Nanobody variants against Mini-ribonuclease 3

The binder covers a surface of Mini-ribonuclease 3, from Eubacteriales, made of two helical stretches and the adjoining tail of the chain. All structures and effects on binding here are a model's predictions, not measurements.

Target sequence: MALTVLSEHEAGAYSPNVLAFYGDCVYELLVRREVVLRGNTNAGRLHDLAVEQVRASYQSKAVDVIEPMLTERETDILRRGRNAGGISVPKSAKPSEYRRATALETLFGYLSLSGQEERIEMLFSAICEALPV

Starting nanobody sequence: QLQLVESGGGLVQPGGSLRLSCAASGFTFSSYIMAWVRQPHGKGLEYIATILTDGSKKYYSDSVKGRFTISRDNAKNTLYLQMNSLKPEDTAMYYCARLPGPDGPNTTYKGQGTQVTVSS

Numbering runs sequentially along each chain, without an antibody scheme. Every edit is to the binder, and each variant is compared with the template, the best design so far.

The Y59F, P100H variant binds better than the starting template: agree or disagree? Disagree; it is predicted to bind worse. Y59, just past CDR2, lies against target M122, and P100 in CDR3 against target D64 and V65. The variant cannot be placed reliably, so its contacts explain nothing.

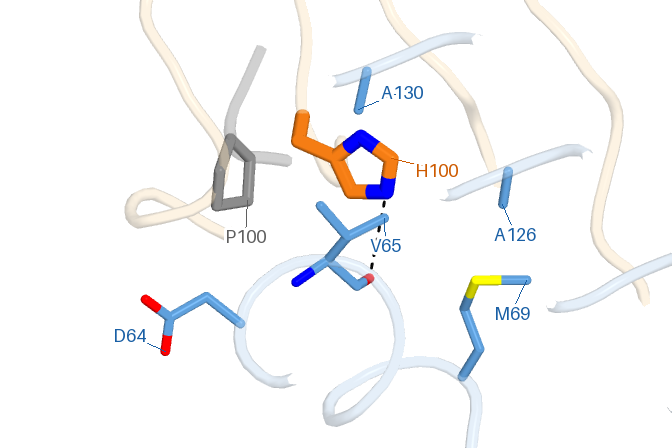
P100H near target D64, V65 and M69, with the old side chain gray, the new one orange and target residues blue. In every panel, a dashed line is a polar contact in that particular model; the text follows the consensus of the predictions, so the two can differ.

Are T53L and P102K bad news for binding? No, the prediction is good news, and both join the template. In CDR2, L53 gives up one of threonine's hydrogen bonds to target E129 but keeps the backbone bond and packing. In CDR3, P102 only grazes target A130, whereas K102 bonds to it backbone to backbone, lies against target L131 and P132, and hydrogen-bonds to the P132 backbone. Unlike proline, lysine has a backbone NH to donate, which may help. Binder Y59 also gains contact with target R119.

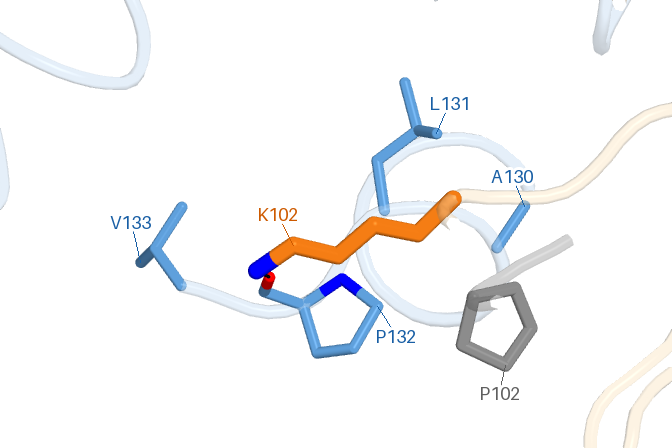
P102K beside target A130, L131 and P132.

Would the L52I, Y59R variant be preferred over the template? No, the template is predicted to bind far better. In CDR2, L52 covers target S125, A126 and E129, while Y59 meets target R119 and M122. No dependable pose emerges, though an arginine beside R119 could be repelled.

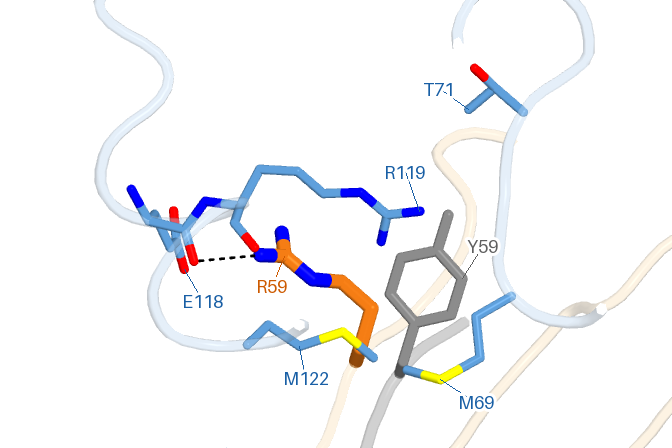
Y59R near target M69, R119 and M122.

Should K57S with Y59L be considered a downgrade? Yes, a large predicted one. K57 in CDR2 hydrogen-bonds to target S125, and Y59 rests on target R119 and M122. Shorter side chains may not reach these partners, but the variant's placement is uncertain.

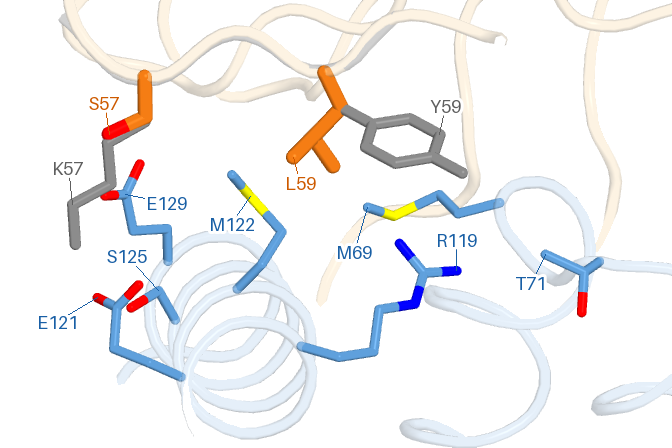
Y59L and K57S, overlaid on the template's pose, near target R119, M122 and S125.

Is it fair to say that I33Y with N106Q makes a better binder? No, modelled binding is far worse. I33 in CDR1 sits against target A126, while N106 in CDR3 only brushes target D64. Tyrosine might crowd the helix, though there is no trustworthy structure to confirm it.

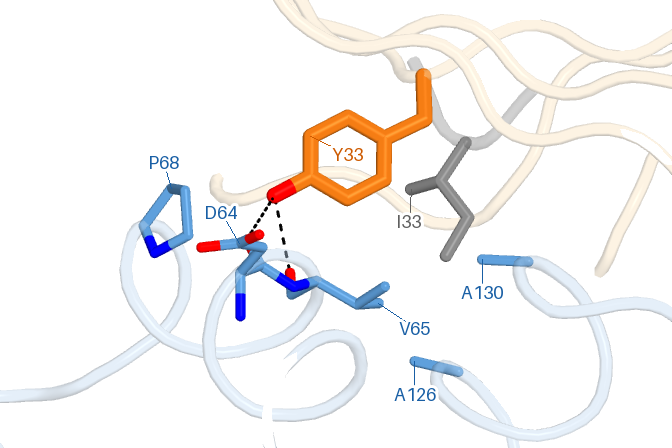
I33Y near target V65, A126 and A130.

Do L53T and D103E spell trouble for binding? Yes, it is predicted to weaken. T53 hydrogen-bonds to target E129 but lacks the backbone bond and packing of L53. Position 103 in CDR3 has no lasting target contact either way, which makes the loss of leucine the likelier cause.

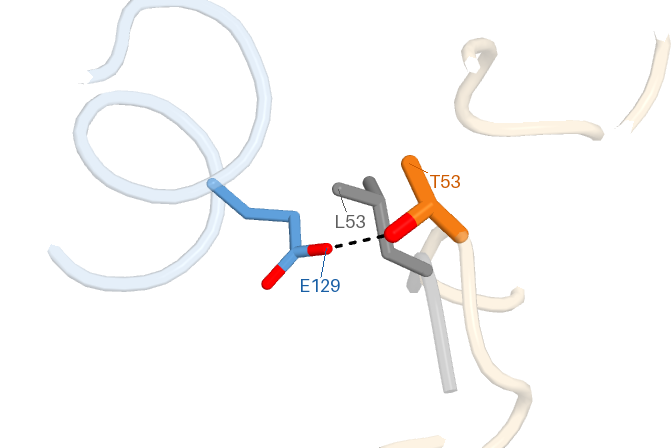
L53T beside target E129.

Would I33E with Y59F engage the target better than the template does? No, the template is far ahead in predicted binding. I33 offers target A126 a nonpolar surface, and Y59 lies against target R119 and M122. Glutamate at 33 could be costly to bury, especially near the like charge of target E129, while phenylalanine at 59 drops tyrosine's hydroxyl. The variant's position is too uncertain to show which matters.

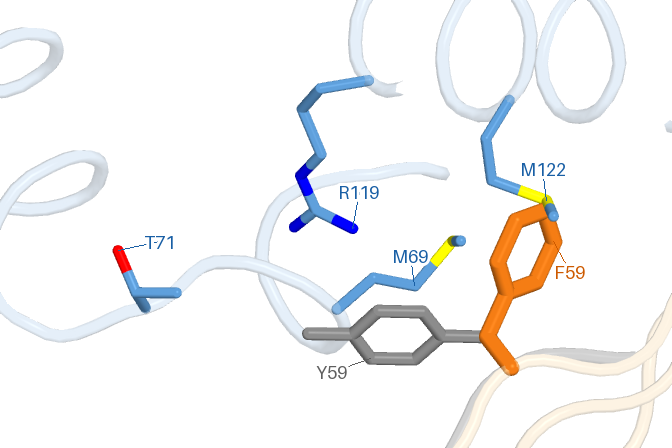
Y59F, overlaid on the template's pose, near target M69, R119 and M122.

Is the L53F, N106S variant a step down? Yes, a long one in the predictions. L53 holds target E129, and N106 hardly meets target D64. A rigid ring may fit poorly at 53, but without a reliable pose neither edit can be blamed.

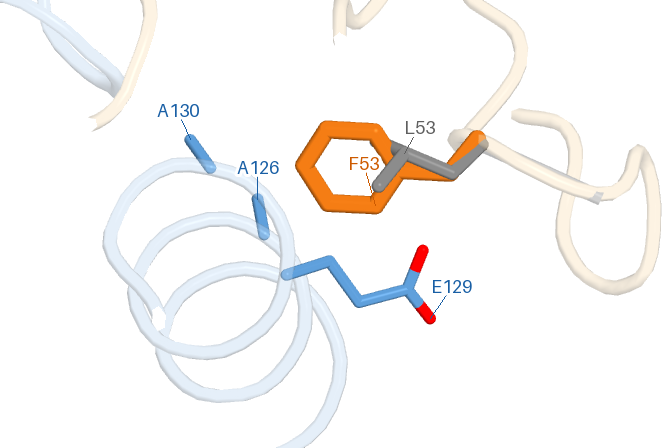
L53F, overlaid on the template's pose, near target A126, E129 and A130.

The L99Y, P100M variant outdoes the template: agree or disagree? Disagree; it is predicted to bind far worse. In CDR3, L99 nestles against target P68 and M69, and P100 against target D64. The new contacts are unclear; adding bulk while removing proline's rigidity could distort the loop.

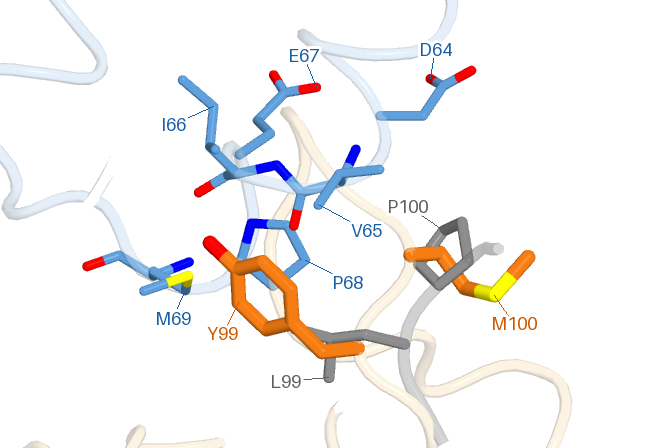
L99Y and P100M, overlaid on the template's pose, near target D64, P68 and M69.

Are I33L and L52Y bad news? No, the variant is predicted to bind better, and both edits carry forward. I33 touches target A126, while L33 also reaches E129 and A130. Y52 keeps leucine's contacts with target S125, A126 and E129, adds M69, and hydrogen-bonds to the M122 backbone. Its ring and hydroxyl seem suited to bridging the helices, though either edit could drive the gain.

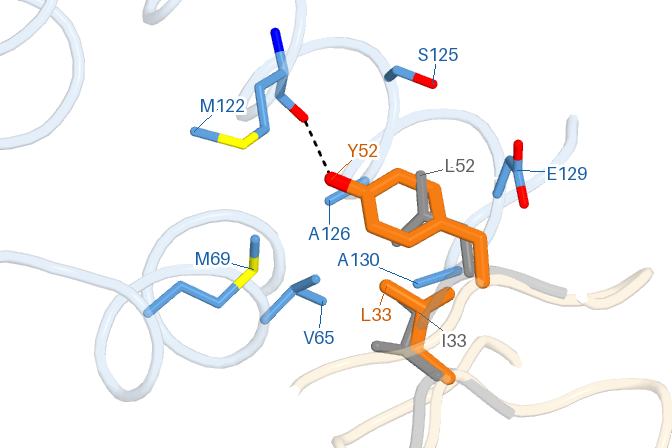
L52Y and I33L near target M69, M122, A126 and A130.

Would L33N with L53S be preferred over the template? No, its computed binding is far worse. The two leucines flank target E129, with L33 also covering target A126 and A130. The variant has no clear pose, but polar replacements presumably surrender that nonpolar packing.

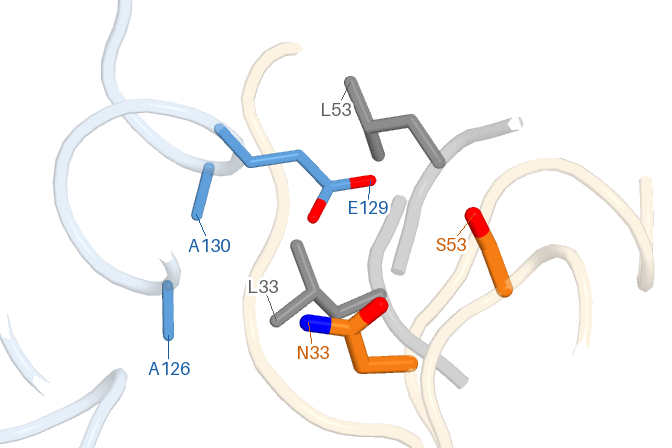
L33N and L53S near target A126, E129 and A130.

Does Y59D with N106G count as a downgrade? No, it is a predicted upgrade, and becomes the new template. Y59 leans on target M122, whereas D59 touches target M69 and forms a salt bridge with R119. Binder K57 also gains a salt bridge, to target E121. Position 106 trades contact with target K61 for a faint touch on D64. Charge pairing plausibly explains the gain, although glycine may contribute.

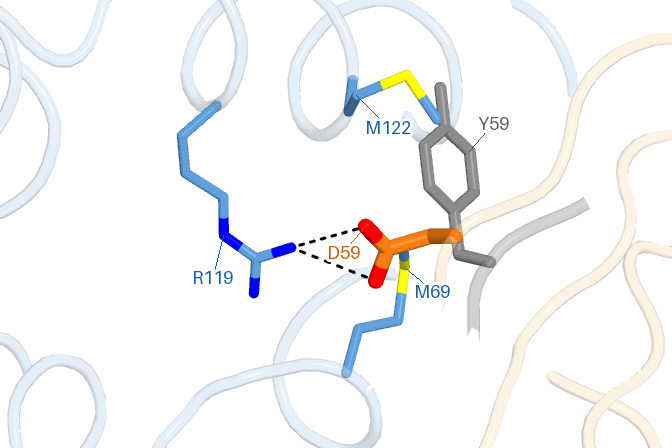
Y59D near target M69, R119 and M122.

Is it true that L33F with Y52L binds better than the template? No, it is predicted to bind far worse. F33 keeps leucine's partners and adds target M69, while L52 loses M69 and tyrosine's hydrogen bond to the target M122 backbone. The salt bridge from binder K57 to target E121 also disappears. New packing apparently fails to repay these polar losses.

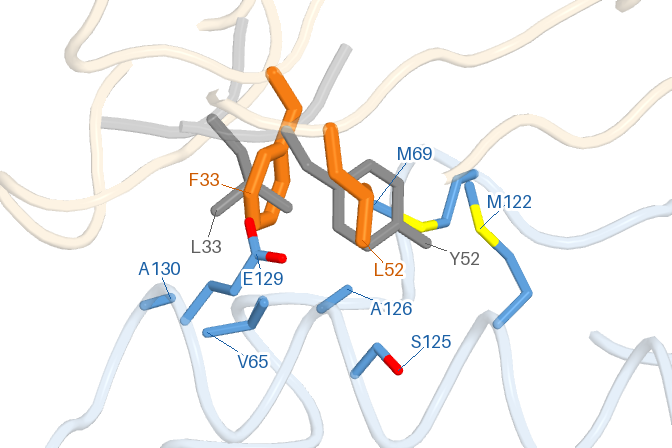
Y52L and L33F near target M69, M122 and A126.

Do D59E and G106S harm binding? Yes, the predicted harm is large. E59 keeps the negative charge but settles on target M122, losing M69 and the salt bridge to R119. Position 106 still only skims target D64. Although binder Y52 gains hydrogen bonds, K57 loses its bridge to target E121 and L53 its backbone bond to target E129. Glutamate's extra carbon may put the charge out of register.

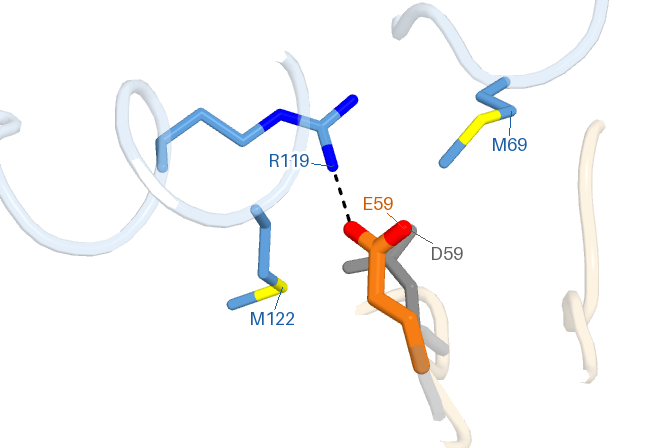
D59E near target M69, R119 and M122.

Would the D59N, G101L variant be the better choice for engaging the target? No, the template is expected to bind far better. Neutral asparagine cannot reproduce the D59 salt bridge to target R119, and leucine adds bulk where G101 in CDR3 just brushes target A130 and L131. Either could matter, and the modelled pose is too uncertain to tell.

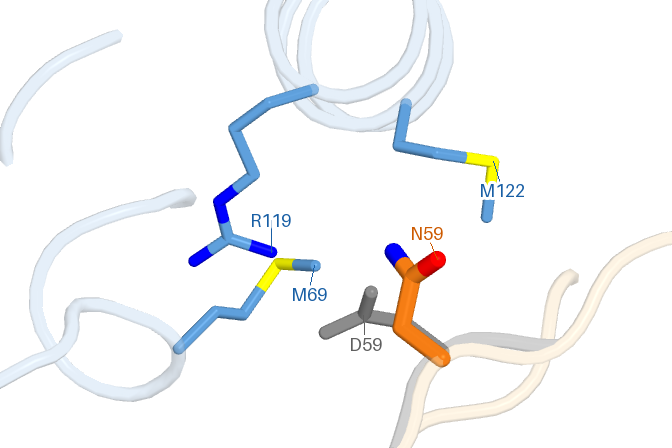
D59N, overlaid on the template's pose, near target M69, R119 and M122.

Should the T50F, K57Y variant be seen as a downgrade from the template? Yes, a large one by prediction. T50, at the edge of CDR2, touches target M69, while K57 pairs with target E121 and hydrogen-bonds to S125. No convincing pose results; the two rings may crowd the interface, and tyrosine lacks lysine's charge.

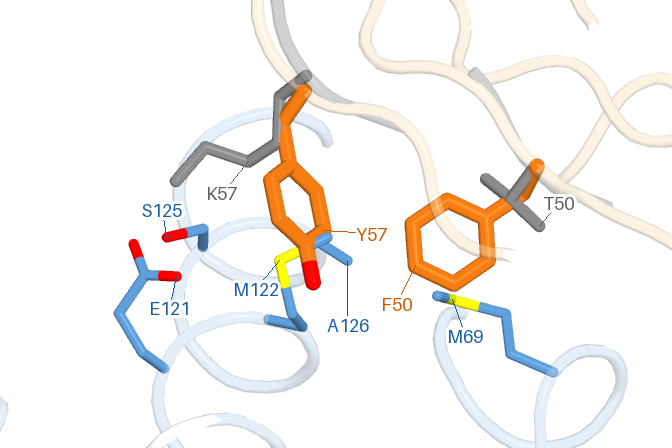
K57Y and T50F, overlaid on the template's pose, near target M69, E121 and S125.

The best design overall is the Y59D, N106G variant, which also carries I33L, L52Y, T53L and P102K. It is predicted to bind far better than the starting nanobody.

Its sequence: QLQLVESGGGLVQPGGSLRLSCAASGFTFSSYLMAWVRQPHGKGLEYIATIYLDGSKKDYSDSVKGRFTISRDNAKNTLYLQMNSLKPEDTAMYYCARLPGKDGPGTTYKGQGTQVTVSS

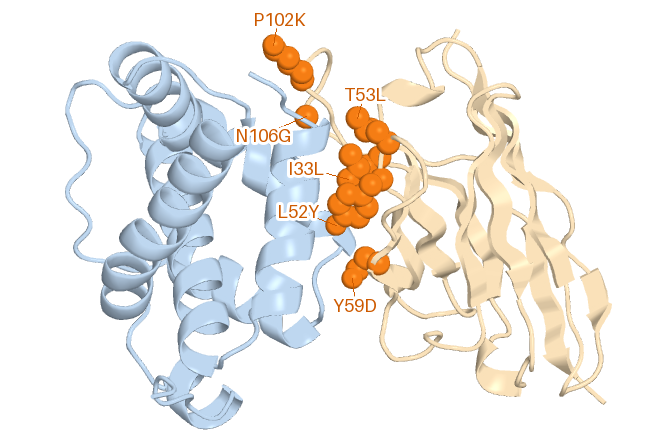
The whole final complex, with the target pale blue, the binder pale orange and side chains that differ from the start as orange spheres.

What does this target want from a binder? The predictions favor a packed center with polar anchors around it. Binder L33 and L53 cover the helix around target E129, Y52 spans both helices and bonds to the target M122 backbone, and Y47, T50, L99 and P100 line the target's stretch from D64 to M69. At the edges, the predictions favor a short acid at 59 for target R119, lysine at 57 for target E121 and S125, and lysine at 102 along the target's tail, with glycine accepted at 106.

The predictions argue against aromatic rings at 33, 50 and 53, polar or charged residues at 33, small polar ones at 53, extra bulk at 99 to 101, and lengthening or neutralizing the acid at 59. Because the edits come in pairs, each single-position preference remains an inference.